# A minibinder on the helix, sheet and tail of GvpR

The starting design is an 89-residue minibinder that lays its first helix and fourth strand against gas vesicle protein GvpR, with two loops reaching toward the target's C-terminal tail.

Target sequence: MEIKDIVETAKEKLMEFTGFSSPNAIGINKEGNEWHITVEIIEKPSEAVNLEILGIYDVRVDASGNLLGYERMGMRKRGDIQKGDIRRE

Starting binder: PEKKSYTVGKNSFDVIKIGENYYIDVIIEIDDPTVSAVSRKAAEQAESAGLDLLEAILEKLGELELDAAEIILLKDVNVLLRIQLKKKQ

A model of the two together, with the target as the first chain:
Amino acid sequence: MEIKDIVETAKEKLMEFTGFSSPNAIGINKEGNEWHITVEIIEKPSEAVNLEILGIYDVRVDASGNLLGYERMGMRKRGDIQKGDIRRE
Amino acid sequence: PEKKSYTVGKNSFDVIKIGENYYIDVIIEIDDPTVSAVSRKAAEQAESAGLDLLEAILEKLGELELDAAEIILLKDVNVLLRIQLKKKQ
Repeated sequence: MEIKDIVETAKEKLMEFTGFSSPNAIGINKEGNEWHITVEIIEKPSEAVNLEILGIYDVRVDASGNLLGYERMGMRKRGDIQKGDIRRE
Repeated sequence: PEKKSYTVGKNSFDVIKIGENYYIDVIIEIDDPTVSAVSRKAAEQAESAGLDLLEAILEKLGELELDAAEIILLKDVNVLLRIQLKKKQ
């Protein structure tokens, strides 16, 4: 399964099981034969978009696109954007 | 750390060796002045840009007989992509 298909599957499964809408992938990590897709999804929409509440989920999918599980890791307001830490080695 | 550069179309990236591991670090900046960084559109653009680049990198790694062993995509205002490489089996 191609990476874009795996990400779309993760987003679709998260919507199906949570009932929320508008998922976005913000992290992709491959651990062994599992994909961990970090997905933000709108849990509380708002007309002031910066005040929307995004749930943050770890969605685990195998290489065949089967959902292995998911876990809510936290939440944030869309307006609470933090600059990403630059990975320095 | 050793560094070797590659070009795929109009995109360029460096393969960086740290210890016994190989990495690609790329930062994509979404710099559209008509799009607010805290918008749903910015999130969609960041995801799309990150996935397109990741797909191109994975295709090039196949040509180099390398695999991504670990992929980390960190979203903020920008897309940060880090890929750990392994020799292909």

On the binder's helix, Arg40 forms a salt bridge with target Glu52, Glu47 with target Lys11, and both Asp52 and Glu55 with target Lys4. The strand brings hydrophobic side chains to the target's sheet. All structures and effects described here come from computational prediction, and none has been measured. Each mutant is compared with its parent, the best design up to that point.

## The helix and the neighbouring strand

The first mutant, L51Y+I71L, changes a leucine lying against target Lys4 and Val7 and an isoleucine resting on target Trp35. It is predicted to weaken binding greatly, and the parent stays. No reliable pose emerges. Tyrosine may be too large to fit between the helices, but the two edits cannot be separated.

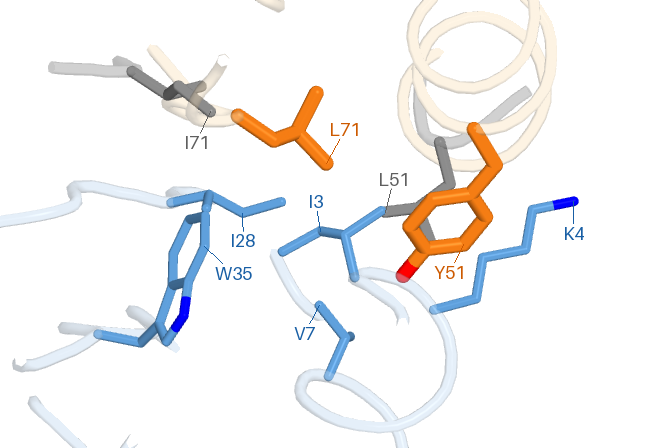
L51Y+I71L laid onto the parent's pose near target Lys4, Val7 and Trp35, with old side chains gray, new ones orange and target residues blue. Each close-up shows one of several predicted models, with close polar atoms joined by dashes; some don't hold up in repeat predictions, and the text doesn't count them.

In V38S+L74F, the valine sits against target Gly79 and Ile81, while the leucine grazes target Ile26 and Arg87. Predicted binding is about the same, and neither edit is kept. Ser38 makes only light contacts, whereas Phe74 settles on target Arg87, so a loss may be offsetting a gain.

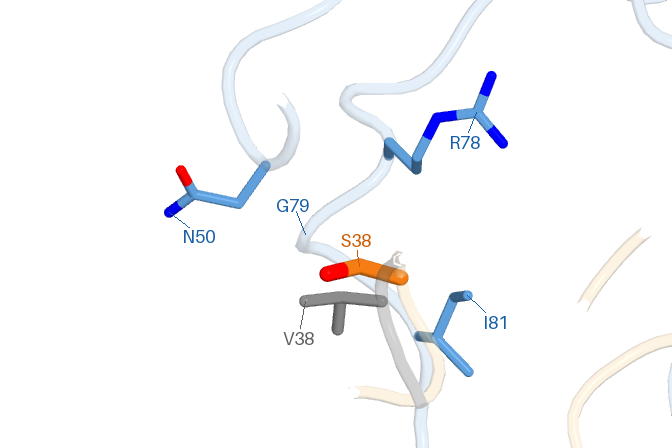
V38S beside target Asn50, Arg78, Gly79 and Ile81.

L51I+E55R+L73F replaces the leucine on target Lys4 and Val7, the glutamate paired with that lysine, and the leucine on target Ile28. Together these edits are predicted to boost binding substantially, and the mutant becomes the parent. Ile51 keeps both contacts, Arg55 has no stable partner, and Phe73 brushes target Ile81 and Gln82. The binder also shifts, so that its Asp67 and Ala69 form backbone hydrogen bonds with target Lys30 and Ile28, respectively. This strand pairing plausibly explains the gain, though no single edit can take the credit.

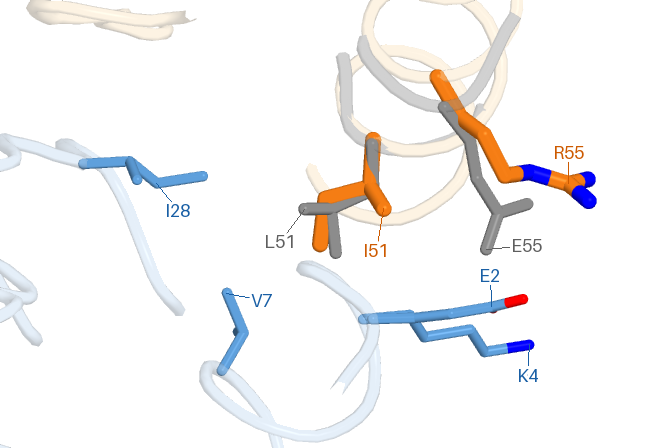
L51I+E55R with target Glu2, Lys4, Val7 and Ile28.

D52N+K75E alters two residues that have no steady hold on the target in the new pose. The pair is predicted to strengthen binding and is carried forward. Asn52 just reaches target Lys4, and Glu75 lies against target Ile81. Binder Arg55 now pairs with target Glu2 and contacts target Ile3. Trading lysine for glutamate may suit the target's basic tail, although Glu75 forms no salt bridge.

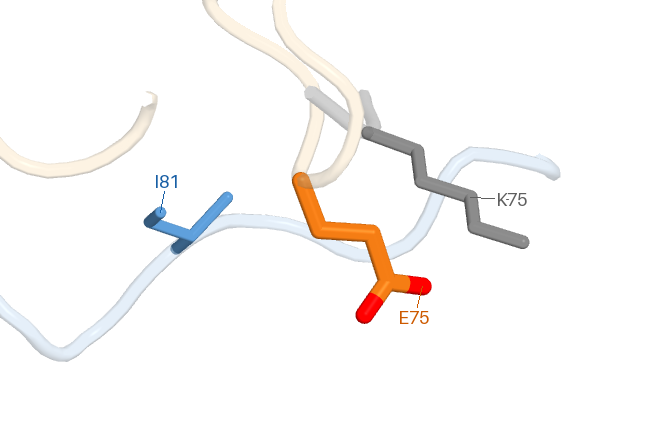
K75E next to target Ile81.

R55E+D67V removes that arginine from target Glu2, Ile3 and Lys4, and changes the aspartate whose backbone pairs with target Lys30. Modelled binding hardly moves, so the parent stands. Glu55 leans on target Lys4 and hydrogen-bonds to its backbone, while Val67 preserves the strand pairing. With both an acid and a base nearby, position 55 seems able to use either charge.

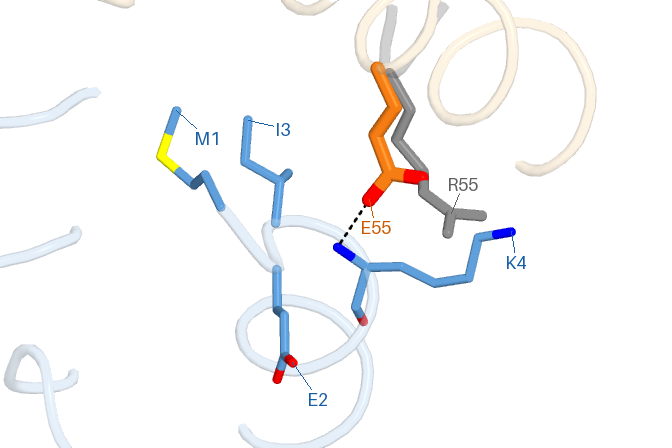
R55E beside target Met1, Glu2, Ile3 and Lys4.

Y23D+R55Y+I72Y changes the same arginine, a tyrosine on target Arg88, and an isoleucine touching target Gln82 and Ile86. This mutant is predicted to diminish binding and is dropped. Asp23 stays against target Arg88, and Tyr55 hydrogen-bonds to target Glu2, but Tyr72 keeps only target Gln82. Losing the hydrophobic contact with target Ile86 is one possible cost.

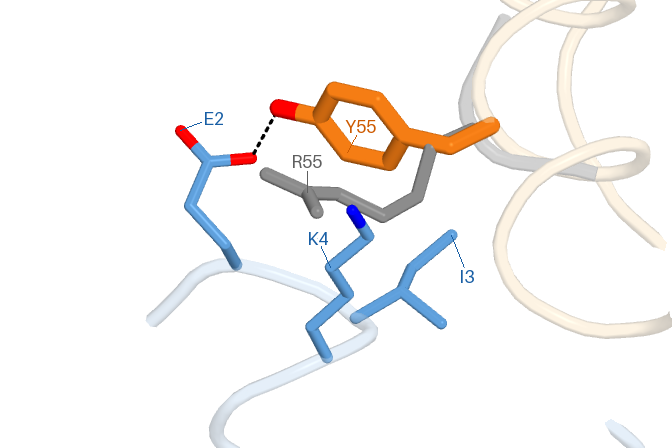
R55Y with target Glu2, Ile3 and Lys4.

I51L+D67V restores leucine where isoleucine meets target Lys4, and again puts valine opposite target Lys30. The prediction is essentially unchanged, as is the parent. Leu51 contacts target Val7 instead, and the backbone bond survives. Positions 51 and 55 have each now been reverted, alongside D67V, at little cost, hinting that neither alone produced the earlier large gain.

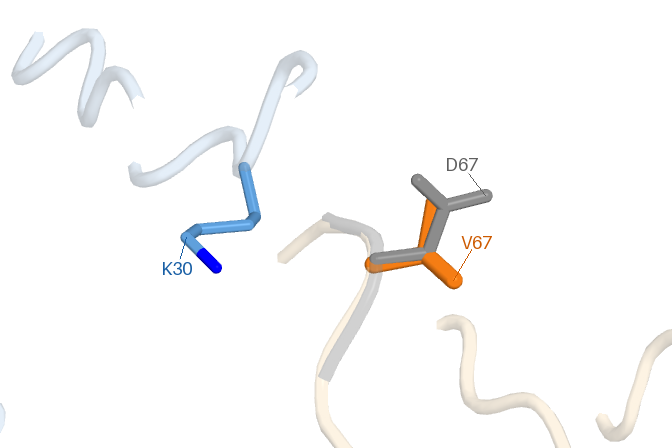
D67V opposite target Lys30.

## The strand edge and the target's tail

In I24D+E75I, the isoleucine only skims target Arg88, and the glutamate rests on target Ile81. Binding is predicted to weaken sharply, and the edits are discarded. There is no trustworthy pose to inspect. A charge at a hydrophobic strand position might disturb the binder's own fold, but that is conjecture.

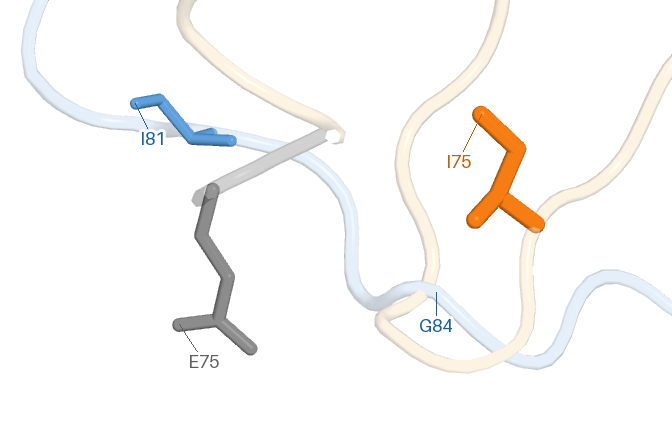
E75I laid onto the parent's pose near target Ile81 and Gly84.

E70F+E75R replaces two glutamates, one lightly touching target Ile26 and Gly27, the other on target Ile81. The mutant is predicted to diminish binding greatly and is set aside. The pose shifts, Phe70 finds only glancing contacts, and Arg75 has no stable partner. Like the original lysine there, arginine fails to engage in this series of shifted poses, suggesting that positive charge is poorly suited to a spot beside the basic tail.

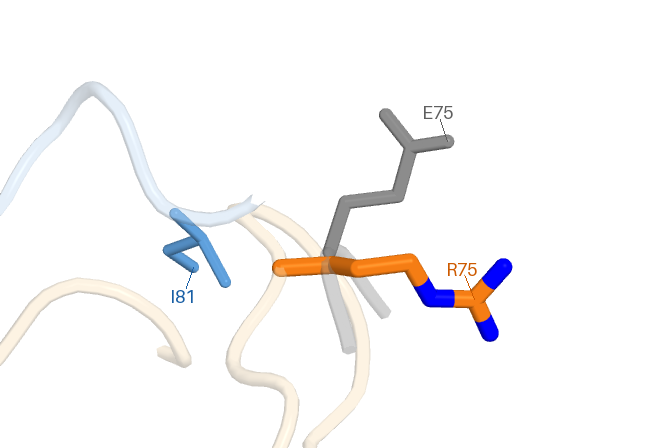
E75R near target Ile81.

D67W+A68N enlarges the residue paired with target Lys30 and an alanine that brushes target Ile28 and Asn29. Predicted binding holds level, and the parent is retained. Trp67 keeps the pairing and adds a backbone hydrogen bond to target Asn29, while Asn68 remains peripheral. A contact made through the main chain can apparently tolerate very different side chains.

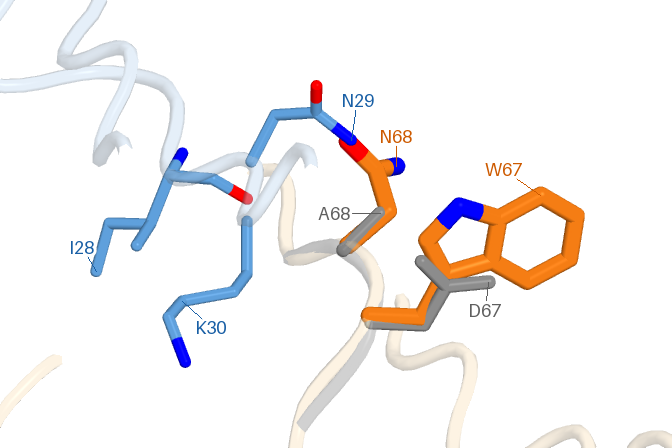
D67W+A68N along target Ile28, Asn29 and Lys30.

D67K+A69E+R82Y changes the residues paired with target Lys30 and Ile28, plus an arginine lying on target Ile86 and Arg88. It is predicted to weaken binding severely and is not kept. The binder moves and both strand bonds disappear, though Tyr82 hydrogen-bonds to the backbone of target Arg88. Lys67 may be repelled by target Lys30, or glutamate may not fit where alanine did. Even backbone pairing needs side chains that let the strands approach.

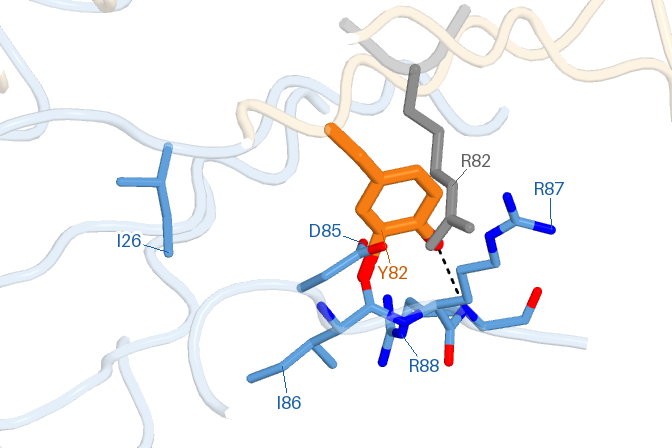
R82Y near target Ile86, Arg87 and Arg88, with the parent laid onto the new pose.

## The start of the helix and the flanking strands

S39I+A43R replaces two small residues at the fringe of target Arg78, the serine also near target Val49 and the alanine near target Asn24. The pair is predicted to diminish binding markedly, leaving the parent in place. Ile39 rests on target Val49, but Arg43 sits close to target Arg76 and Arg78, and binder Val38 loses its hold on target Asn50 and Arg78. Charge repulsion and crowding of the loop could both contribute.

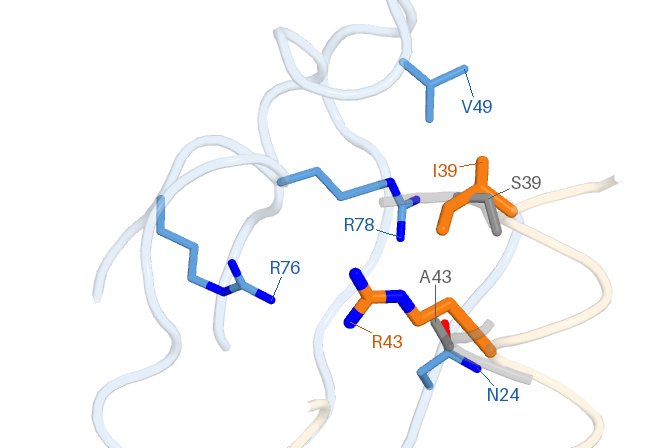
S39I+A43R among target Asn24, Val49, Arg76 and Arg78.

A37L+A43E+R82L gives that same alanine the opposite charge, enlarges another that grazes target Ile81, and removes the arginine on target Ile86 and Arg88. Predicted binding is far weaker, and the mutant is dropped. Without a dependable pose, the contacts offer no explanation. An acid facing the target's arginines is evidently not enough in this combination.

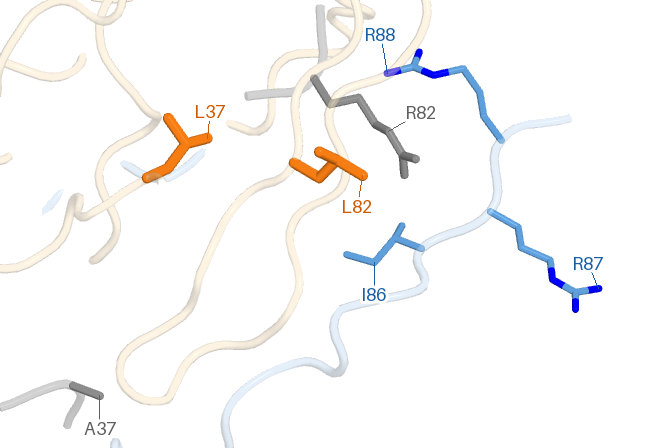
A37L+R82L laid onto the parent's pose, with target Ile86, Arg87 and Arg88.

In V38L+E47L, the valine nestles among target Asn50, Arg78, Gly79 and Ile81. The glutamate bridges to target Lys11 and hydrogen-bonds to target Asn24 and the backbone of target Ala25. These edits are predicted to weaken binding greatly and are not adopted. Leu47 still touches target Lys11 and Ala25, but its side chain can make none of those polar bonds, which is probably costly. Leu38 retains only target Gly79 and Ile81.

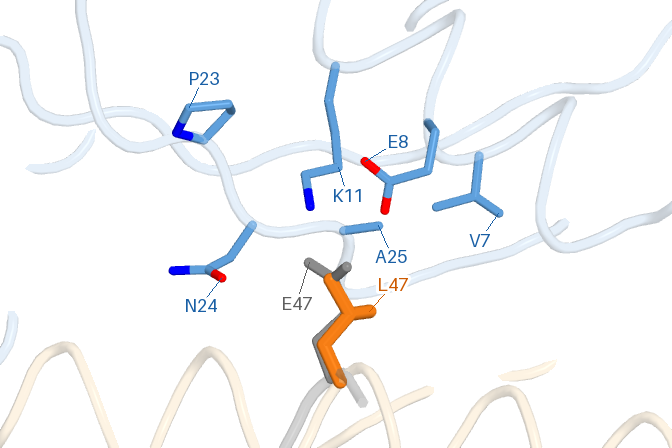
E47L with target Glu8, Lys11, Asn24 and Ala25.

A43L+E47D+L66I shortens that glutamate, enlarges the alanine near target Asn24 and Arg78, and reshapes a leucine on target Ile3 and Trp35. Binding is predicted to diminish steeply, so the parent remains. No convincing pose is found. Aspartate may be too short to reach glutamate's partners, or position 43 may have little room, since every mutant enlarging it has fared poorly.

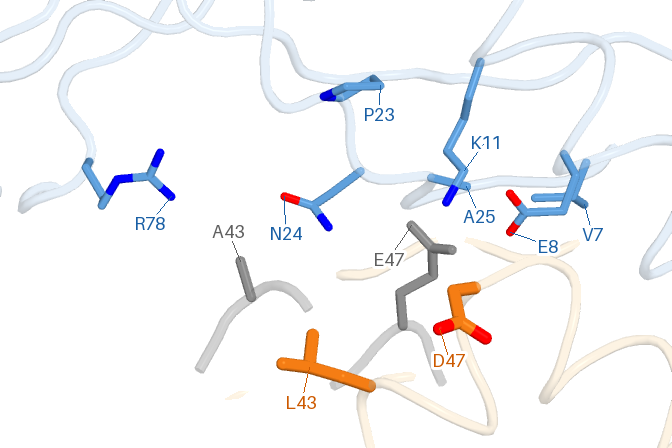
A43L+E47D laid onto the parent's pose near target Lys11, Asn24, Ala25 and Arg78.

I18N+E70H changes an isoleucine that just reaches target Glu89 and the glutamate skimming target Ile26 and Gly27. It is predicted to leave binding much as it was and is not carried forward. Asn18 has no steady contact, and His70 stays at the margin. The acid at position 70 thus looks dispensable, which points to phenylalanine or Arg75 as the difficulty in E70F+E75R.

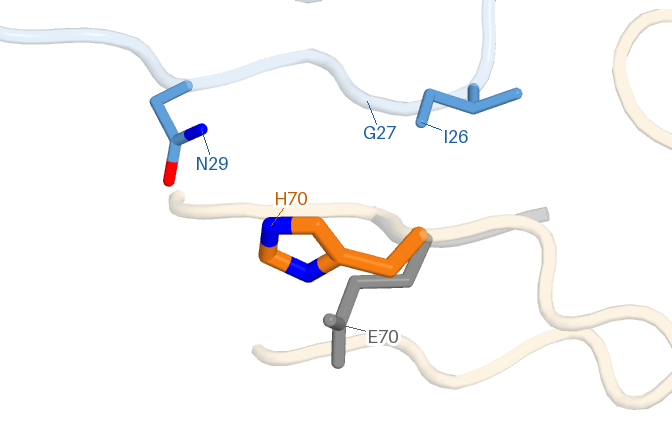
E70H beside target Ile26, Gly27 and Asn29.

S39E+A68S+I83W alters three lightly engaged residues: the serine by target Val49 and Arg78, the alanine by target Ile28 and Asn29, and an isoleucine by target Arg88. The combination is predicted to weaken binding by a wide margin and is discarded. It yields no reliable pose, so the cause is unclear, although tryptophan might strain the binder's own packing.

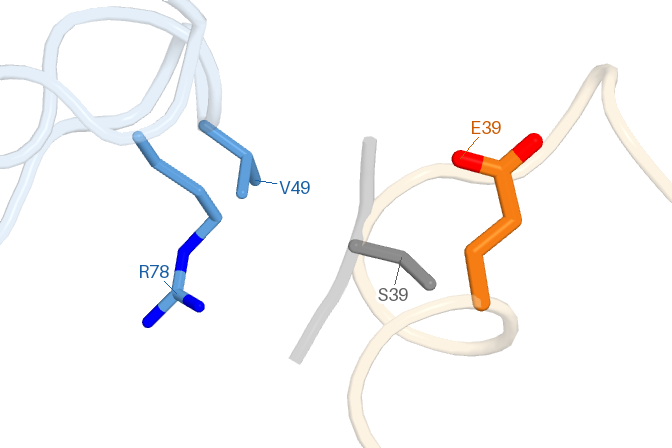
S39E laid onto the parent's pose near target Val49 and Arg78.

## The whole interface

The best design carries L51I+D52N+E55R+L73F+K75E. Its interface is confidently modelled, and it is predicted to bind far more strongly than the starting design.

Final binder: PEKKSYTVGKNSFDVIKIGENYYIDVIIEIDDPTVSAVSRKAAEQAESAGINLLRAILEKLGELELDAAEIIFLEDVNVLLRIQLKKKQ

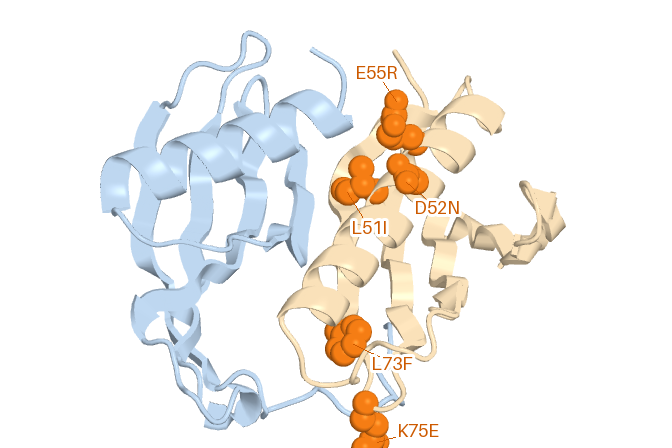
The final complex, with the target pale blue, the binder pale orange and side chains that differ from the start as orange spheres.

The predictions favor a binder that extends GvpR's sheet, pairing the backbones of its residues 67, 69 and 71 with target Lys30, Ile28 and Ile26. Position 67 accepts aspartate, valine or tryptophan, while alanine is the safer choice at 69. Hydrophobic side chains surround this seam, with binder Leu66 on target Ile3 and Trp35, and binder Ile72 and Leu80 on target Ile86.

On the helix, the favored design keeps Glu47 for its polar bonds to target Lys11, Asn24 and Ala25, and Arg40 for target Glu52. Leucine or isoleucine serves at 51, and arginine or glutamate at 55. The target's tail is met by the binder's compact Val38, its Glu75, and its Asp25, which pairs with target Arg88.

The predictions argue against enlarging binder positions 39 and 43, replacing Glu47, adding positive charge at 43 or 75, and charging Ile24 or Ala69. Each of these cautions is inferred from mutants with several edits, so it is less certain for any one substitution.